# A nanobody against the C-terminal domain of an AMP-binding enzyme

The target was an AMP-binding enzyme C-terminal domain-containing protein from Eubacteriales, and the sequence used may represent just one domain of it. All structures and effects on binding described here were calculated, and none was measured.

Target sequence: MSIDSTEIHSEVRELEEIISLIQGVSDVVVISVHQSSGDSLLRAFVETEENNGLNAQSIINYCLRKSTRKCAPVSVTFGKIPRTPSGKVARQVLLEQFAVS

Starting nanobody: QVQLVESGGGLVQAGGTLKLSCAASGSIDYINAMAWYRQAPGKQRELVASIREDDTTDYADSVKGRFTISKDNAENTLYLRMNSLKPEDTAVYYCKAFITIRGDKRSYWGQGTQVTVSS

Here is the predicted structure of the unmutated complex.
Amino acid sequence: MSIDSTEIHSEVRELEEIISLIQGVSDVVVISVHQSSGDSLLRAFVETEENNGLNAQSIINYCLRKSTRKCAPVSVTFGKIPRTPSGKVARQVLLEQFAVS
Amino acid sequence: QVQLVESGGGLVQAGGTLKLSCAASGSIDYINAMAWYRQAPGKQRELVASIREDDTTDYADSVKGRFTISKDNAENTLYLRMNSLKPEDTAVYYCKAFITIRGDKRSYWGQGTQVTVSS
């Protein structure tokens, strides 16, 4: 059982704010993924401007420096984030796009 | 529809002061984070200053002590007070906001305002 789902939502929100402010980031989505161990892990999906020099480790390190609880996503995946015209994340499209390696 | 409109740019002599504004309009639940970026000709856009929902601020090293970011939550407006301006501050300044609408979050950019600092 997750210890506190409110804490996970707070962490997702904070990481999205932090990542959204990184130079070269044009969009971001952070999702919580439940593990078989019962823990929850955070994964970031990041859309970047062309030729920005960002990599996953630099974003993770930045999150560790700037977050209140010293938390960070366990992975950062780069690509275009699918959104509806209203701005909602097309979650199923996102997961399908980034499930293929 | 969310729109961000920057204002307050212009021509100023070195050592001068400008105050930039960025007004956000539309159906907004709240603004999660806002930032000022700038882009000089031939250079990449760079983060100048940011402010988070809880008023946590951050600044580029090149502007620390000279620029101040602030916001007015009641007016959904972001400000950048720029003191001791230098010719190297010349750039188009852009507002960026990360905004919540009906539970979803999305980034928005303004169109930019020109700041020119003459020596």

Residues are numbered sequentially along each chain, without an antibody numbering scheme.

The starting design sat against a target helix bearing the acidic Glu14, Glu16 and Glu17 and the hydrophobic Ile18 and Leu21. Its CDR1 touched Glu17 and Leu21, while CDR2 lay against Glu14, Ile18 and Leu21 and formed a salt bridge between its Asp58 and target Lys66. CDR3 ran from the helix to the target loops holding Arg83, Gly87 and Lys88. The framework also took part, with Tyr37 hydrogen bonding to the backbone of target Leu21 and Arg45 pairing with target Glu49.

Each variant was compared with the reference, meaning the best design up to that point.

## The surface around target Ser20 and Leu21

The first variant changed CDR1 alanine 33, which rested on target Leu21, to glutamate. Predicted affinity was much lower, and the starting design remained the reference. The complex could not be modelled with confidence. Probably a longer, charged side chain fitted poorly against the leucine, with the acidic Glu17 also nearby.

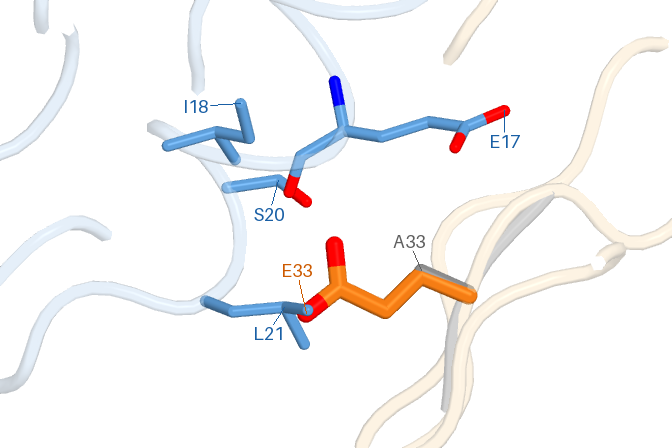
Alanine 33 to glutamate, laid onto the earlier pose near target Glu17, Ile18, Ser20 and Leu21, with the old side chain gray, the new one orange and target residues blue. Dashes in these pictures mark polar contacts in a single prediction; some don't hold up in repeat predictions, and the text doesn't count them.

In CDR3, lysine 96 donated hydrogen bonds to the backbone of target Ser20 and Val25, and it was mutated to serine. Predicted binding was essentially unchanged, so the reference stayed. Ser96 made no consistent contact, but binder Arg52 now packed on Leu21 and binder Arg106 on Arg83. These gains may have offset the loss, or the lysine's bonds may barely have repaid the cost of removing water from its charge.

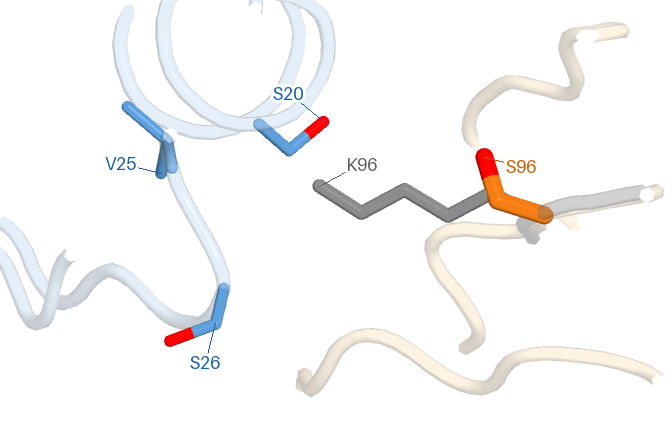
Lysine 96 to serine, with target Ser20, Val25 and Ser26.

Next, CDR2 arginine 52 became serine. The arginine had packed against target Glu14 and Ile18 and formed a salt bridge with Glu14. The calculation strongly disfavored this variant, and it was dropped. No reliable pose emerged, plausibly because serine supplies neither the charge to pair with Glu14 nor the length to cover Ile18.

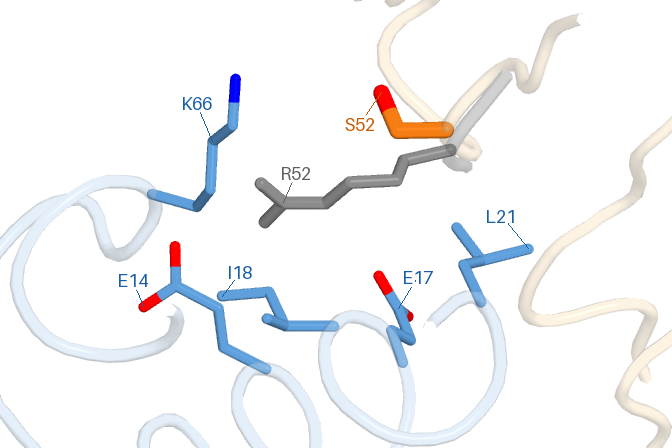
Arginine 52 to serine, laid onto the earlier pose beside target Glu14, Glu17, Ile18, Leu21 and Lys66.

## CDR3 beside the target's strand and loops

Serine 107 of the binder, which only grazed the target strand at Ser26 and Asp27, was changed to arginine. The result was a far poorer predicted binder and was set aside. Its placement was uncertain, so contacts offer no explanation. Although arginine might seem a natural partner for Asp27, its bulk may not have fitted there.

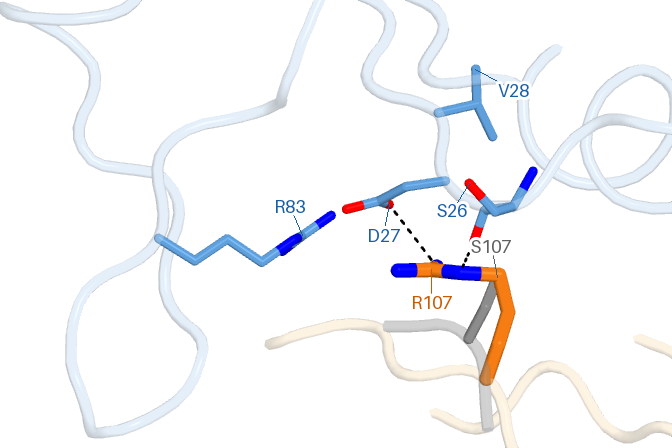
Serine 107 to arginine, with target Ser26, Asp27, Val28 and Arg83.

Its neighbor in CDR3, arginine 106, lay against target Gly87 and was mutated to glutamine. Predicted affinity was higher, and this variant became the reference. Gln106 packed on target Arg83 instead. Since this part of the target carries both Arg83 and Lys88, a neutral polar side chain probably met less repulsion than a positive one.

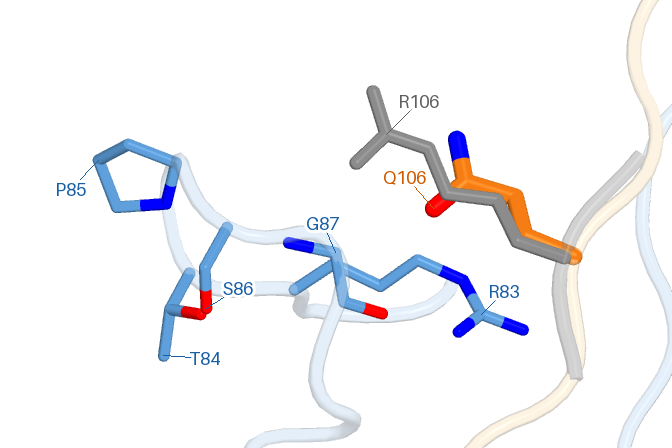
Arginine 106 to glutamine, beside the target segment from Arg83 to Gly87.

## CDR2 and CDR3 along the acidic helix

With Gln106 in place, binder arginine 52, still paired with target Glu14 and packed on Ile18, was changed to tyrosine. Predicted binding was much weaker, and the mutation was not kept. The model found no convincing arrangement for the complex. Tyrosine is large but cannot form a salt bridge, which suggests that size alone was insufficient.

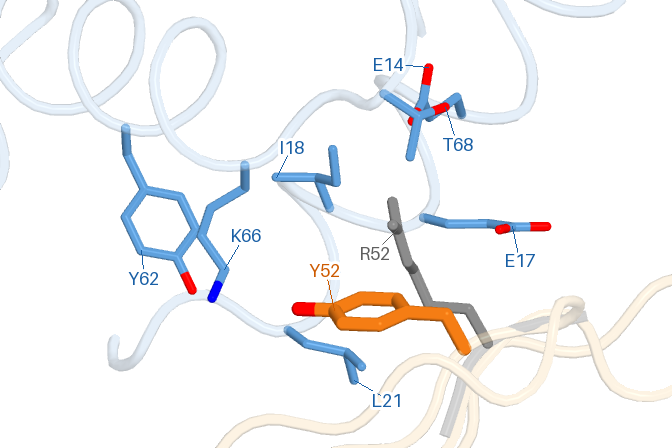
Arginine 52 to tyrosine, with target residues including Glu14, Glu17, Ile18, Leu21 and Lys66.

Another variant took the same arginine 52, with its contacts to Glu14 and Ile18, to proline. This was expected to reduce affinity sharply, so the reference held. Again the pose was unreliable. Proline may have strained the loop, but the simplest reading of all three substitutions is that the site needed a long, positively charged side chain.

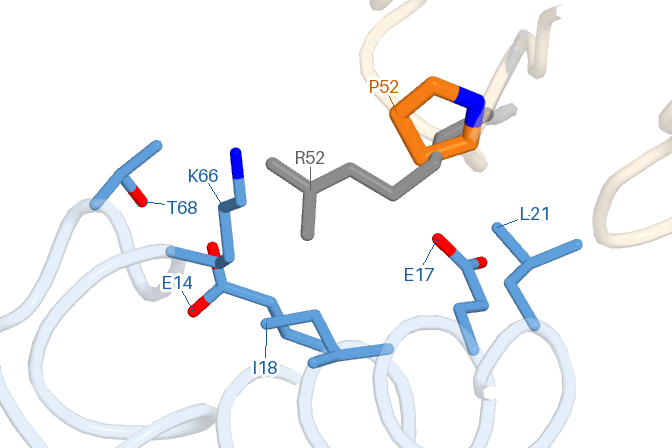
Arginine 52 to proline, laid onto the earlier pose near target Glu14, Glu17, Ile18, Leu21, Lys66 and Thr68.

CDR3 phenylalanine 98 packed against Glu16, Glu17 and Ser20 of the target helix and Val28 of the strand. It was mutated to leucine. Predicted affinity was far lower, and phenylalanine was retained. The variant could not be docked confidently. Leucine is also hydrophobic, but its smaller, branched shape probably could not cover the surface spanned by the flat ring.

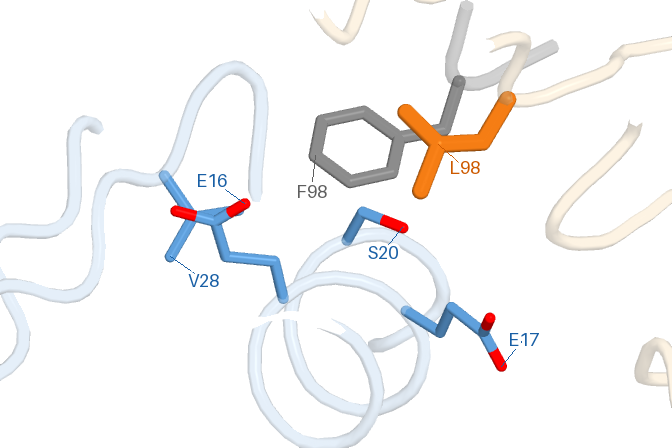
Phenylalanine 98 to leucine, among target Glu16, Glu17, Ser20 and Val28.

Further along CDR3, lysine 105 was changed to tyrosine. The lysine had formed a salt bridge with target Glu16, while its backbone hydrogen bonded to Arg83. This variant was heavily disfavored by the calculation and was discarded. With no trustworthy pose to inspect, the likeliest cause is the loss of the charge that complemented Glu16.

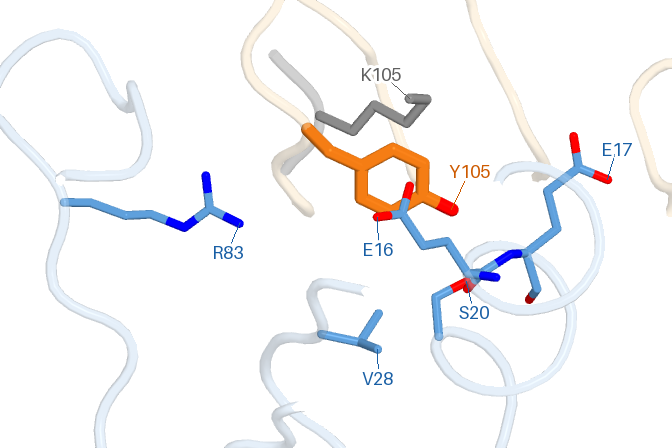
Lysine 105 to tyrosine, laid onto the earlier pose with target Glu16, Glu17, Ser20, Val28 and Arg83.

## Around target Arg13, Glu16 and Glu17

In CDR1, tyrosine 30 made only glancing contact with target Arg13 and was mutated to leucine. The variant was a better predicted binder and took over as the reference, now carrying Leu30 and Gln106. Leucine likewise only brushed Arg13, and a contact between binder Ala33 and target Glu17 disappeared. The contacts do not explain the gain.

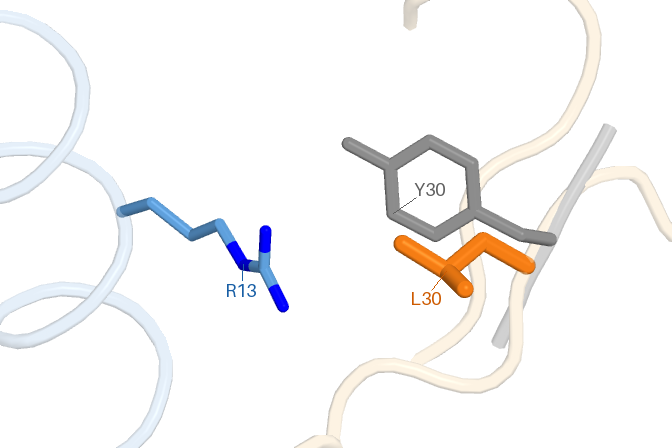
Tyrosine 30 to leucine, next to target Arg13.

On this background, binder lysine 105, the salt-bridge partner of target Glu16 and a backbone partner of Arg83, became serine. Predicted binding was much weaker, leaving the reference as it was. Ser105 kept the backbone hydrogen bond but lost the salt bridge. Elsewhere, binder Arg52 paired with Glu17, Gln106 bonded to Arg83, and framework contacts with target Gln23 were reshuffled. These changes evidently did not compensate. Together with the tyrosine variant, this points to the lysine's charge as its main contribution.

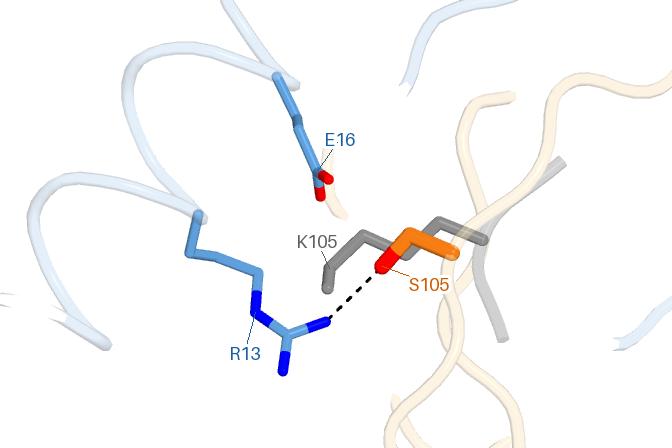
Lysine 105 to serine, with target Arg13 and Glu16.

CDR2 glutamate 53, which scarcely touched target Glu17, was shortened to aspartate. Predicted affinity was lower, and the mutation was not carried forward. Asp53 formed a salt bridge with target Arg13, and binder Asn32 gained a hydrogen bond to Glu17. However, the aspartate also put its negative charge close to Glu17, and that repulsion may have outweighed both gains.

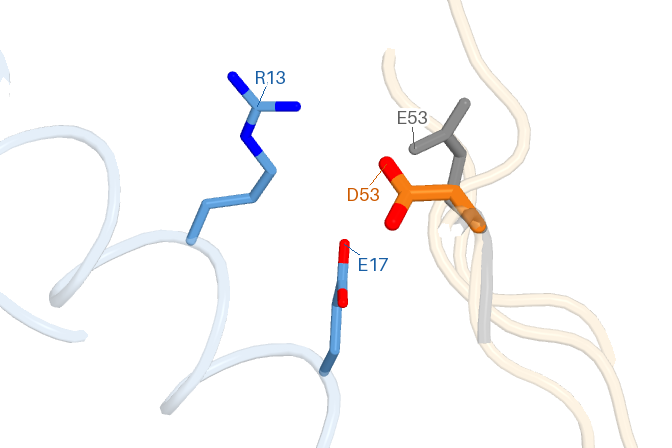
Glutamate 53 to aspartate, with target Arg13 and Glu17.

The same glutamate 53, at the fringe of target Glu17, was then changed to serine. The calculation favored this variant, which became the reference with Leu30, Ser53 and Gln106. Ser53 hydrogen bonded to Glu17 through both its backbone and its side chain. Binder Asn32 also bonded to Glu17, and Arg52 packed on Leu21. A small, neutral donor apparently let CDR2 approach the helix without the repulsion an acidic residue brought.

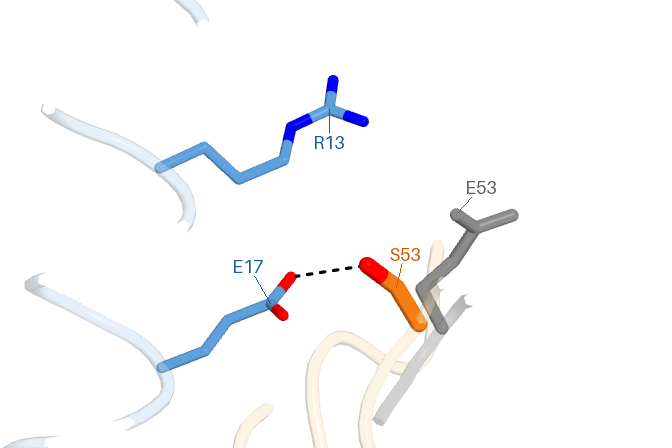
Glutamate 53 to serine, with target Arg13 and Glu17.

## From the Lys88 loop to the helix face

CDR3 aspartate 104 packed on target Lys88 and hydrogen bonded to the backbone of Val89. It was mutated to serine. Predicted affinity was about the same, and the reference kept its aspartate. Ser104 instead packed on target Gly87 and bonded to its backbone. One set of loop contacts seems to have replaced another of similar value.

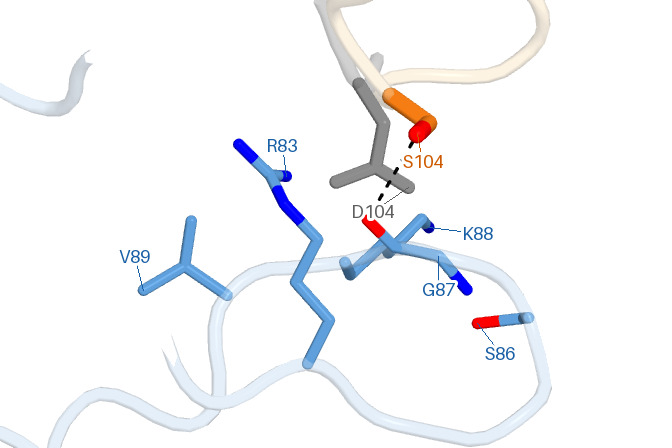
Aspartate 104 to serine, beside target Arg83, Ser86, Gly87, Lys88 and Val89.

Binder phenylalanine 98, lying across target Glu16, Glu17, Ser20 and Val28, was changed to serine. The mutation was expected to reduce affinity greatly and was not adopted. As with leucine, no dependable pose was found. That both a hydrophobic and a polar replacement fared badly suggests that the ring's size and shape mattered.

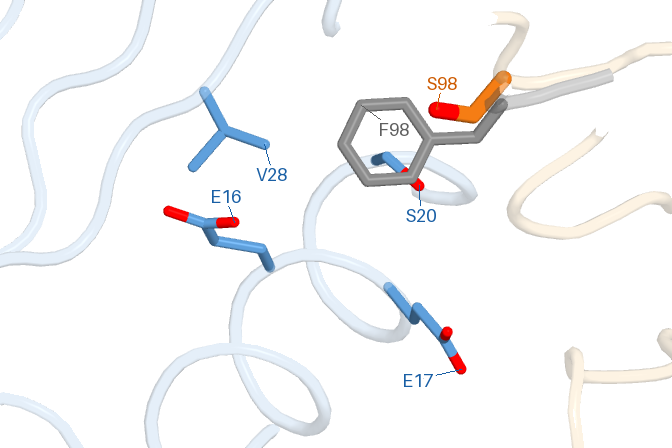
Phenylalanine 98 to serine, among target Glu16, Glu17, Ser20 and Val28.

Binder serine 53, now hydrogen bonded to target Glu17, was mutated to arginine. This was a much poorer predicted binder, and serine stayed. Arg53 packed against target Arg13, bringing like charges together, and the bonds to Glu17 from both position 53 and Asn32 were lost. Binder Arg45 also traded its side-chain contacts with Gln23 for a backbone hydrogen bond. With Arg13 and Glu17 both close, either charge at position 53 probably met a repelling neighbor.

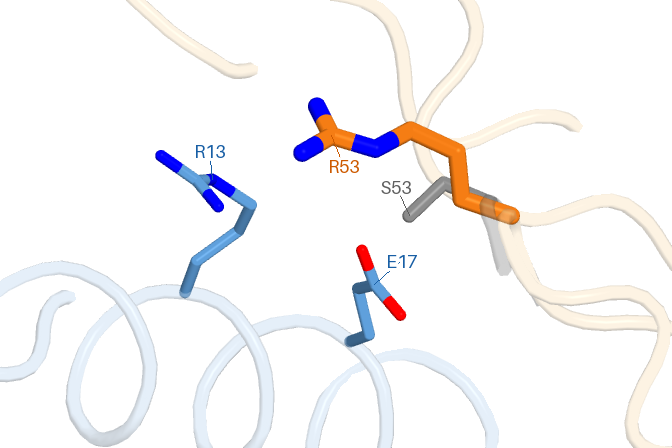
Serine 53 to arginine, with target Arg13 and Glu17.

## What this target wants from a binder

The best design combined tyrosine 30 to leucine, glutamate 53 to serine and arginine 106 to glutamine. Its predicted binding was much stronger than that of the starting design, and its interface was modelled with confidence.

Final nanobody: QVQLVESGGGLVQAGGTLKLSCAASGSIDLINAMAWYRQAPGKQRELVASIRSDDTTDYADSVKGRFTISKDNAENTLYLRMNSLKPEDTAVYYCKAFITIRGDKQSYWGQGTQVTVSS

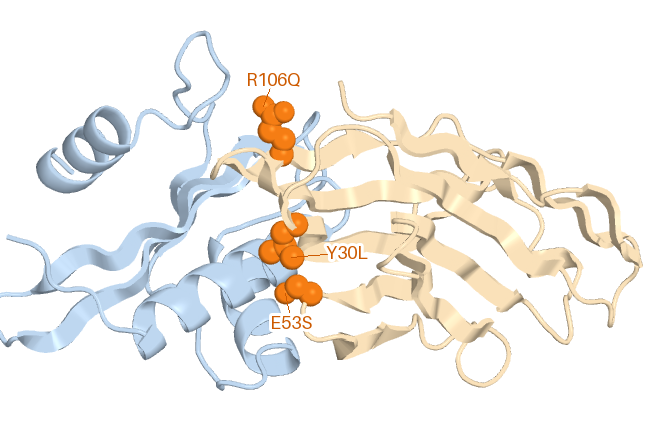
The final complex, with the target pale blue, the binder pale orange and the side chains that differ from the start as orange spheres.

The predictions favor a binder that meets the acidic helix with long, positive side chains, Arg52 for target Glu14 and Lys105 for target Glu16. They also favor the aromatic Phe98 spanning helix and strand, and the small Ala33 against target Leu21. In the final model, binder Tyr37, Arg45 and Asp58 added contacts with target Gln23, Glu49 and Lys66, although these positions were never varied.

Elsewhere the calculations prefer neutral residues: a small hydrogen-bond donor at binder position 53, glutamine at 106 near the basic loops and, for unclear reasons, leucine at 30. Positions 96 and 104 accepted serine with little predicted change, so a visible hydrogen bond did not always mark an essential residue.

The changes to avoid, according to the predictions, are removing the charge at binder position 52 or 105, shrinking Phe98, introducing a bulky charged residue at 33 or 107, and placing a charge of either sign at 53, between target Arg13 and Glu17.